A leucine in a surface loop marked one edge of the binding site on bacterial dephospho-CoA kinase, the enzyme that completes coenzyme A synthesis. The rest of the site ran across a short strand and onto helices bearing both charged and hydrophobic side chains. The binder was an 86-residue miniprotein. All structures and effects on binding described here were computed, not measured.

Target sequence: MAQQRILLTGMSGTGKSSVIDALRQRGVAAVDMDEPGWSTCNELGHQLWHEERLQRWLDAHAGQALVVSGCAENQRQFYAQFDHIVLLSAPAAVIRRRLAERSNNPYGKRPDELAEVMANRKEIEPLLRRRATHEIVTTKPLADVVAEVLALLVGDSTGGE

Starting binder sequence: MSEKKQYKKLIKMVKKALGKEELKEFEDEFKEIDEKYKNIEDLKELIKLVVKIQKKYPNKKLKRLLRLIMTIAALQGIGFIKFDEL

Predicted complex (target, then binder):
């Protein structure tokens, strides 16, 4: 039985990196497209996935359950290669709190930056939701979010083997 | 459907990033884009106008909006548009 492929997407502050880290710790083939060498920025500051590197990785893991996480302009090109498109989301207040408290990325802490992040979320997240096959609200414990992703990787949360 | 509403909203955001003189200069172009709306593919026309304005009157807020609009267009499947192609 073929293993499932998941694209895990969502706006900044929704918990994508935490989920990917937890999946890797469980031995799941997983890549975070935000990590060095997987994405570049163009001259306008647009994030673009390294398409050839991602394609080689997907090919090398053929027949395996895998998760790719990220949010970038060119991600739509890969949607047909995934069995599930999972949107991570969180309420606006939670996003604001997470951005204010994170220590590894200062973007979004100044009022004008925060306003831009929230405006981008408002305009982009509905588009992500339209194409998503599943949505997980990340206000629940990380372990519960990871369990939902793991259930999708085996292709049926209610069925046998 | 929210596509027309998003389009109109993006136009409003672009106008808000401009000063009165820039708005007056491009008044006819904004009117044309708004009146000729058919579907979300018309984001290409908004992008072309924003690039034209940004080349003539560069500003940081308009550059951020251009980035947002181009991201929306890409996610809608309209096509990847490079800044230097406009």
């Amino acid at each position: 039985m073929a293993q499932q492929r998941i694209l895990l997407t969502g706006m900044s502050g929704t918990g994508k990196s935490s989920v990917i880290d937890a999946l890797r710790q469980r031995g799941v083939a997983a890549v975070d497209m935000d990590e060095p060498g997987w994405s570049t920025c163009n001259e306008l500051g647009h994030q673009l996935w390294h398409e050839e590197r991602l394609q080689r990785w997907l090919d090398a893991h053929a027949g395996q359950a895998l998760v790719v996480s990220g949010c970038a302009e060119n991600q739509r090109q890969f949607y047909a290669q995934f069995d599930h498109i999972v949107l991570l989301s969180a309420p606006a207040a939670v996003i604001r709190r997470r951005l204010a408290e994170r220590s590894n990325n200062p973007y979004g802490k100044r009022p004008d930056e925060l306003a831009e992040v929230m405006a981008n979320r408002k305009e982009i997240e509905p588009l992500l939701r339209r194409r998503a096959t599943h949505e997980i609200v990340t206000t629940k414990p990380l372990a519960d979010v990871v369990a939902e992703v793991l259930a999708l990787l085996v292709g049926d949360s209610t069925g046998g083997e | 459907m929210s596509e027309k509403k998003q389009y109109k909203k993006l136009i409003k955001m672009v106008k808000k990033a401009l000063g009165k003189e820039e708005l007056k200069e491009f008044e006819d172009e904004f009117k044309e884009i708004d009146e000729k709306y058919k579907n979300i593919e018309d984001l290409k026309e908004l992008i072309k106008l924003v690039v034209k304005i940004q080349k003539k009157y560069p500003n940081k807020k308009l550059k951020r909006l251009l980035r947002l609009i181009m991201t929306i267009a890409a996610l809608q499947g309209i096509g990847f548009i490079k800044f230097d192609e406009l």

The binder's fourth helix formed most of the starting interface. Its Met70 lay against target Leu44 and His46, Thr71 and Ala74 met target Glu73, and Leu68, Ile72 and Leu75 covered a patch that included target Ile124, Leu127 and Leu128. From the first helix, binder Gln6 and Lys9 engaged target Glu123. All mutations were in the binder, and each design was built on and compared with the best design so far.

## Design 1

M70I+A74T lowered predicted affinity. Binder Met70 had rested on target Leu44 and His46, and Ala74 on target Glu73, but the variant could not be placed with confidence. Both new side chains branch close to the backbone, which may have suited a closely packed helix poorly. The pair was dropped.

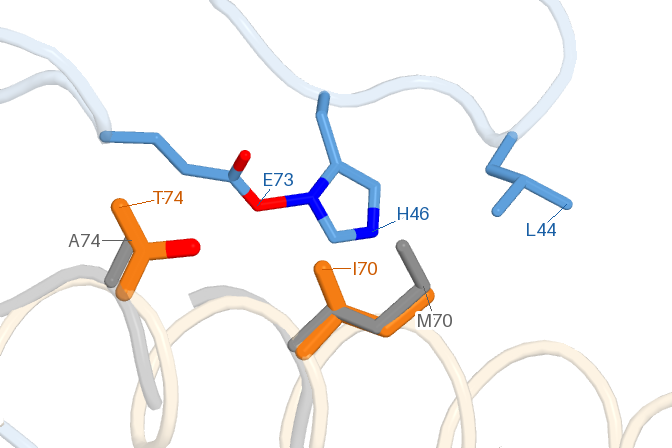
M70I+A74T near target Leu44, His46 and Glu73, with old side chains in gray, new ones in orange and target residues in blue. Each close-up shows one of several predicted models, with close polar atoms joined by dashes; the description keeps to bonds found in a majority of the models.

## Design 2

R67L+F80W left the ranking essentially unchanged. Binder Arg67 had lain against target Gly45 and His46, whereas the leucine met Leu44 and His46. In the binder's terminal loop, Phe80 had only grazed target Glu73, and the larger tryptophan reached Leu48, Glu73 and Asn74. The added packing brought no net predicted benefit, and neither mutation was kept.

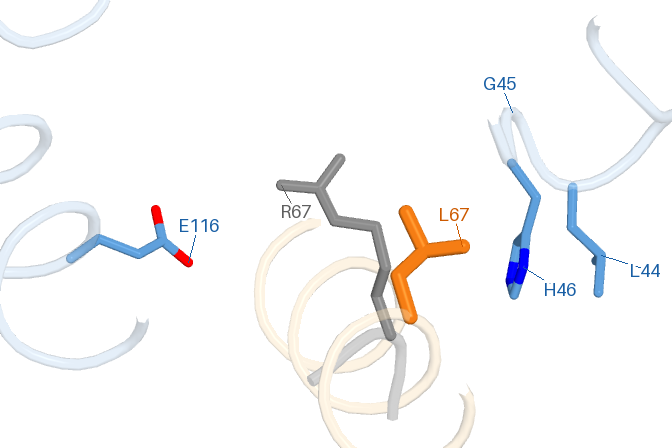
R67L with target Leu44, Gly45, His46 and Glu116.

## Design 3

Q76L+F83Y came out ahead in the prediction. Binder position 76 stayed against target Leu127, now offering a nonpolar side chain in place of an amide, a plausibly better match. Tyr83 kept the phenylalanine's contact with target Leu44 and extended to Glu43. Elsewhere, binder Lys60 gained a salt bridge to target Asp112, and Arg67 a hydrogen bond to the backbone of target Leu44. Both mutations were carried forward.

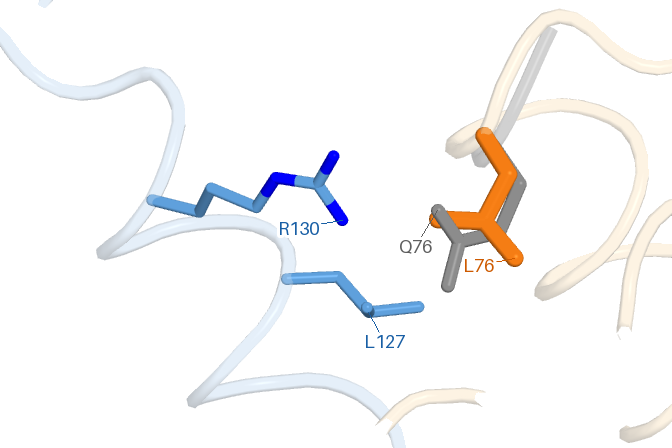
Q76L beside target Leu127 and Arg130.

## Design 4

With I72V+F80R, predicted affinity rose. Binder Val72 packed on target Leu127 as the isoleucine had. Phe80 had lacked a stable partner, while the arginine lightly brushed target Leu48, Glu51, Glu73 and Asn74, an acidic neighborhood that could favor a positive charge. Binder Leu75 also reached target Leu127, and Leu76 gained a backbone hydrogen bond with target Arg76, although the Lys60 salt bridge disappeared. This became the best design so far.

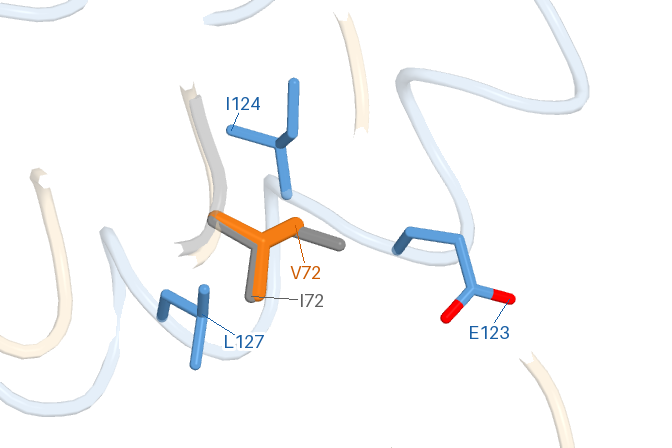
I72V with target Glu123, Ile124 and Leu127.

## Design 5

L75R+L76R ranked far lower. Binder Leu75 had packed against target Gln75, Leu127 and Leu128, and Leu76 against target Leu127. With arginines in their place, no reliable binding mode emerged. Forcing charges onto a hydrophobic patch, close to target Arg76, was a likely cause. The leucines were retained.

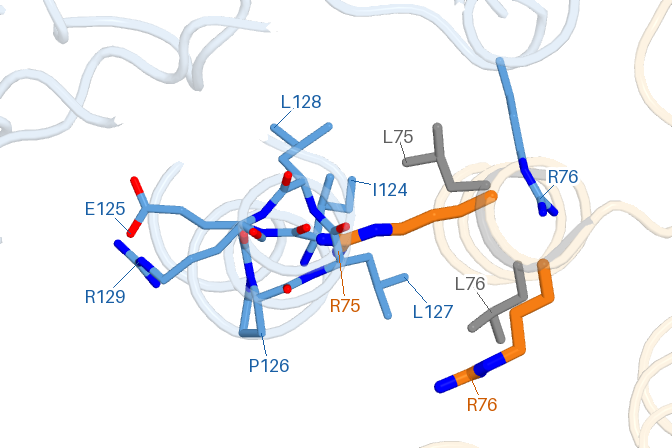
L75R+L76R, laid onto the earlier design's pose, with target Arg76 and the stretch from Ile124 to Arg129.

## Design 6

Predicted affinity fell sharply with L66E+L75I. Binder Leu66 had touched target Leu44, and Leu75 had occupied the patch around target Leu127 and Leu128. The variant's position on the target was uncertain. Glutamate would put a charge against a nonpolar partner, and isoleucine would shift a branch toward the backbone, so either could have disturbed the fit. Neither was adopted.

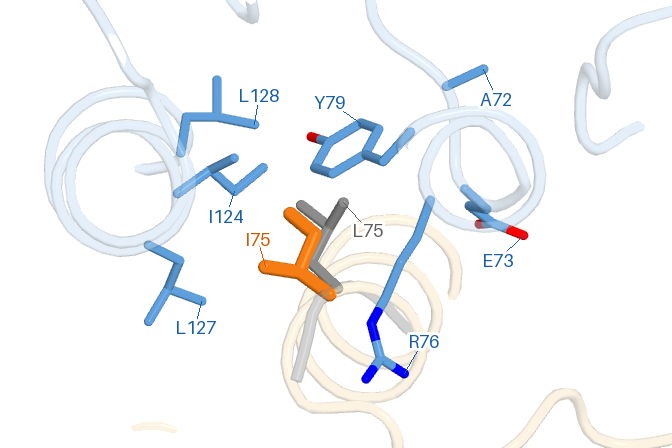
L75I among target Ala72, Glu73, Arg76, Tyr79, Ile124, Leu127 and Leu128.

## Design 7

E3G+L66R+M70K+L75F finished far behind in the prediction. Binder Glu3 had only skimmed target Arg130, but Leu66 and Met70 had both packed on target Leu44, and Leu75 on the hydrophobic patch. No dependable complex was obtained. Charges beside Leu44 and a rigid ring at position 75 were both plausible liabilities, and the set was discarded.

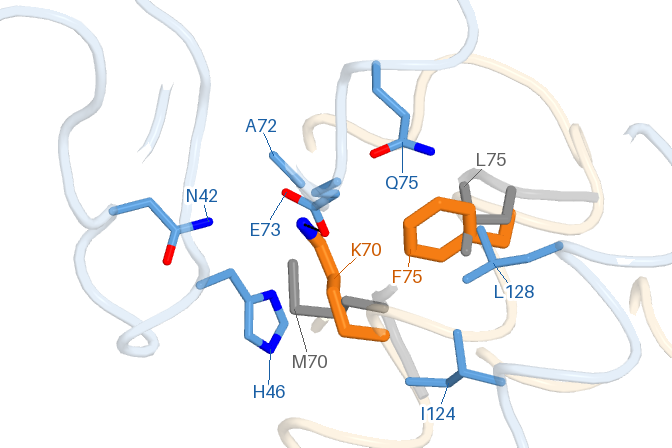
L75F and M70K with target Asn42, His46, Ala72, Glu73, Gln75, Ile124 and Leu128.

## Design 8

A74G+I81V raised predicted affinity substantially. Binder Ala74 had pressed on target Glu73, whereas glycine made only light contact with Glu73 and Arg76. Val81 gave up the isoleucine's slight touch on target Glu73. Binder Met70 now reached that glutamate and Leu66 met target His46, while Lys63 and Arg67 drew away from target Leu44. Trimming side chains around Glu73 may have let the helix settle more comfortably, though the two mutations were not tested apart. Both were carried forward.

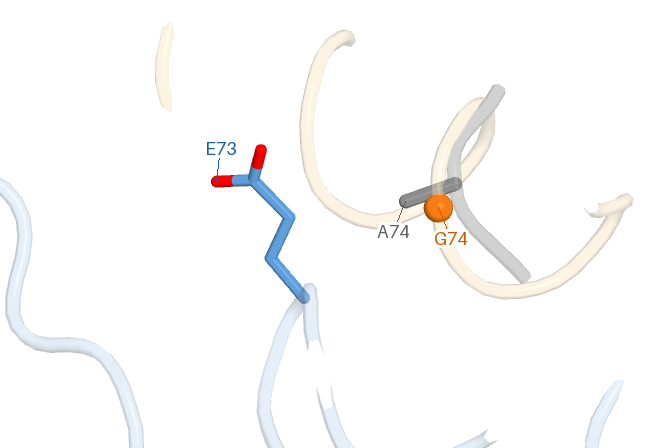
A74G next to target Glu73.

## Design 9

K63L+Y83N ranked about level with the best design so far. Binder Leu63 packed on target Leu44, which the lysine had only brushed. Asn83, however, lost the tyrosine's contact with target Glu43 and scarcely reached Asn42. A gain and a loss may have canceled, or both positions may have mattered little. The pair was not kept.

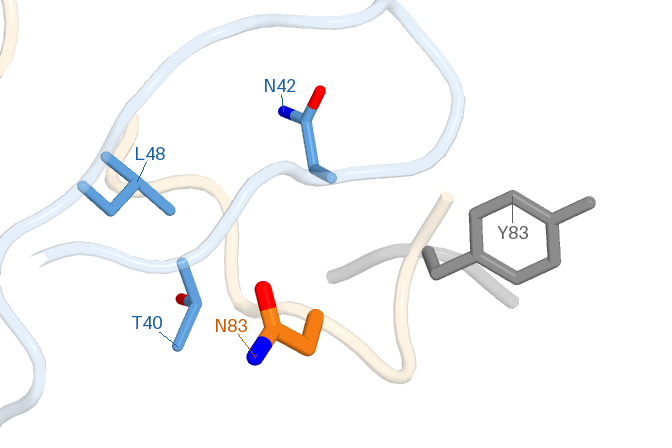
Y83N, with the old binder laid onto the new pose, near target Thr40, Asn42 and Leu48.

## Design 10

R67K+M70D+T71I+L75M produced a steep fall in predicted affinity. Binder Lys67, Ile71 and Met75 kept their predecessors' partners, including target His46, Ile124 and Leu127, respectively. Asp70, in contrast, put a negative charge against target Glu73, where methionine had been neutral. A salt bridge that binder Arg80 had by then formed with target Glu51 was also lost. Repulsion was the most visible suspect, but it was not isolated, and all four mutations were dropped.

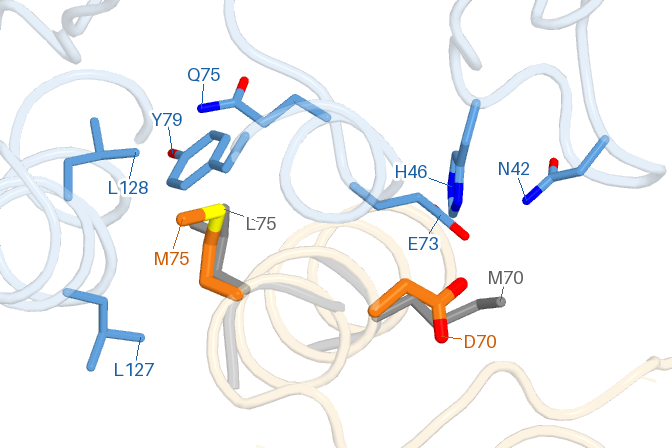
L75M and M70D with target Asn42, His46, Glu73, Gln75, Tyr79, Leu127 and Leu128.

## Design 11

E3P+M13L+V72A+L76F ranked much lower. Binder position 3 still grazed target Arg130, and position 13 lost a marginal contact with target Ala119. Ala72 hardly reached target Ile124 and Leu127, whereas valine had packed on Leu127. Phe76 touched target Leu127 and Arg130 but lacked the earlier backbone hydrogen bond with target Arg76. Looser packing at position 72 may have contributed, as may a proline in the first helix. The variant was set aside.

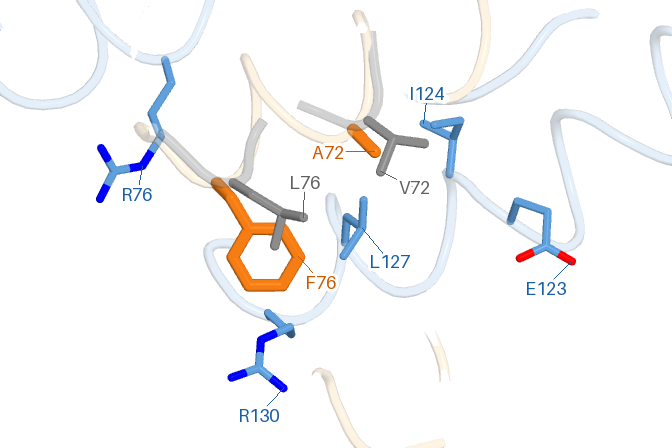
L76F and V72A with target Arg76, Glu123, Ile124, Leu127 and Arg130.

## Design 12

L10V+R80F came out behind in the prediction. Binder Phe80 found no lasting partner in place of the arginine's salt bridge to target Glu51. Val10 lost the leucine's slight contact with target Glu123, and nearby Gln6 lost its hydrogen bond to that residue's backbone. The result was consistent with a useful charge at position 80, although the first helix had changed too. Leu10 and Arg80 were retained.

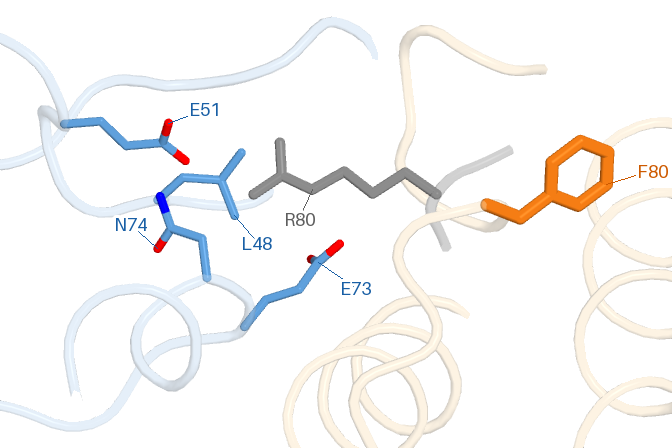
R80F near target Leu48, Glu51, Glu73 and Asn74.

## Design 13

For Q6E+G74S, predicted affinity dropped markedly. Binder Gln6 had hydrogen-bonded to both the side chain and backbone of target Glu123, while glutamate lost those bonds and brought like charges together. Ser74 packed on target Glu73 and bonded to its backbone, but binder Met70 shifted from Glu73 to His46. The new bond evidently did not offset the probable repulsion, or possible crowding at position 74. Neither mutation was kept.

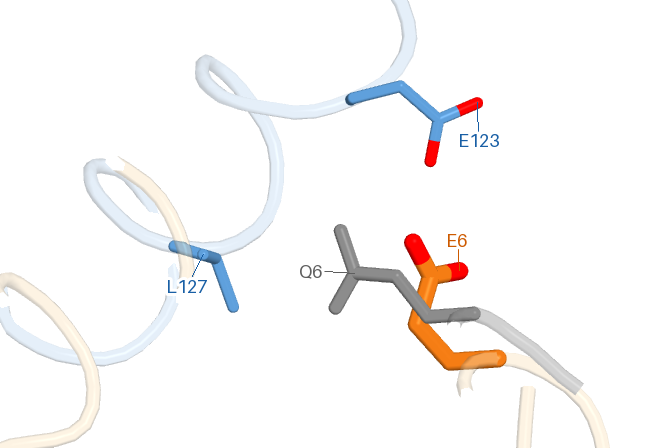
Q6E beside target Glu123 and Leu127.

## Design 14

R64H+M70K+V72F+G77Y fell well behind in the prediction. Binder Arg64 had formed a salt bridge with target Glu116, Met70 and Val72 had packed on target Glu73 and Leu127, and Gly77 had lain lightly against target Arg76. The variant had no trustworthy placement. Aromatic rings replacing small residues at 72 and 77 may have obstructed the approach, but the cause remained unresolved, and the set was discarded.

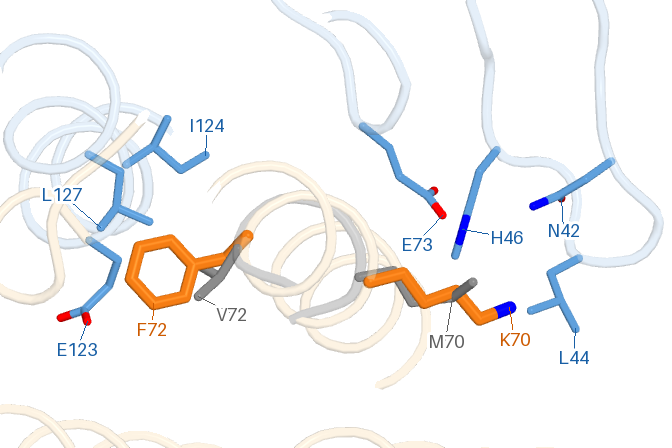
M70K and V72F, laid onto the earlier design's pose, with target Asn42, Leu44, His46, Glu73, Glu123, Ile124 and Leu127.

## Design 15

R64Q+L76Y+Y83R+L86V ranked higher. Binder Gln64 stayed against target Glu116 without the arginine's salt bridge, while Arg83 added a salt bridge to the tyrosine's packing on target Glu43. Tyr76 preserved both the contact with target Leu127 and the backbone hydrogen bond with target Arg76. Position 86 had no regular partner before or after. Binder Lys60 regained its bridge to target Asp112, despite lying near Arg110, and Met70 again met target His46. The redistributed charge pairs may have helped, and all four mutations were kept.

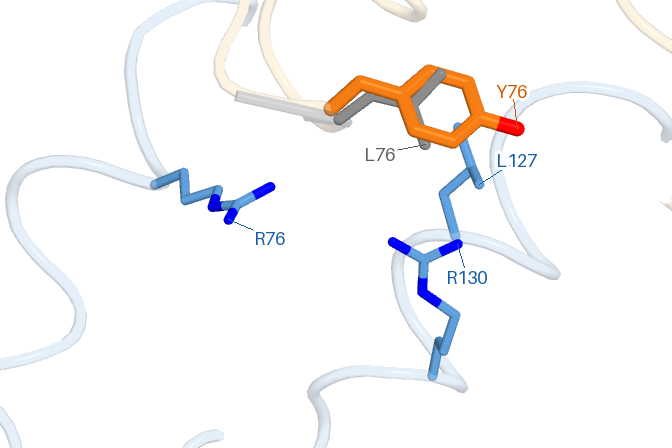
L76Y with target Arg76, Leu127 and Arg130.

## The final design and the site's preferences

Design 15 was the best overall, ranking far above the start with a confidently predicted interface. Relative to the start, it carried R64Q+I72V+A74G+Q76Y+F80R+I81V+F83R+L86V.

Final binder sequence: MSEKKQYKKLIKMVKKALGKEELKEFEDEFKEIDEKYKNIEDLKELIKLVVKIQKKYPNKKLKQLLRLIMTVAGLYGIGRVKRDEV

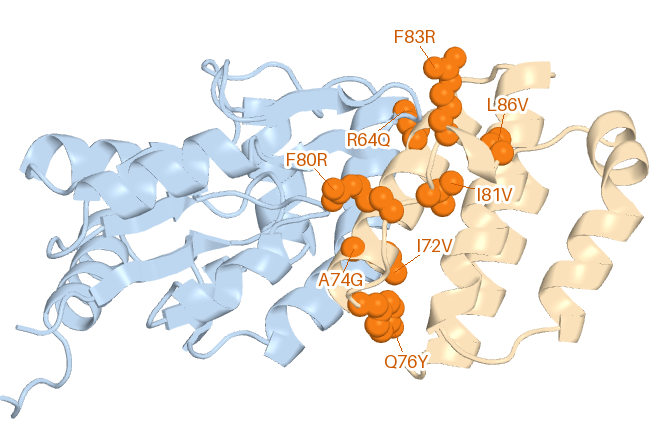
The final complex, with the target in pale blue, the binder in pale orange and side chains that differ from the start as orange spheres.

Because mutations always came in groups, the preferences at single positions remained inferences. The predictions favored a largely nonpolar helix face over target Ile124, Leu127 and Leu128, built from binder Leu68, Thr71, Val72 and Leu75, with leucine or tyrosine at 76. They also favored Met70 against the stretch from target Leu44 to His46, and glycine at 74 beside target Glu73. Every design that replaced Met70 or Leu75 ranked lower, even when the substitute was hydrophobic.

Around this core, the predictions favored polar partners for the target's acidic residues: binder Gln6 and Lys9 for Glu123, Lys60 for Asp112, Arg80 for Glu51 and Arg83 for Glu43. A salt bridge to target Glu116 was dispensable. They disfavored acidic side chains facing target Glu73 or Glu123, charges at binder positions 66, 70, 75 and 76, alanine or phenylalanine at 72, and serine or threonine at 74.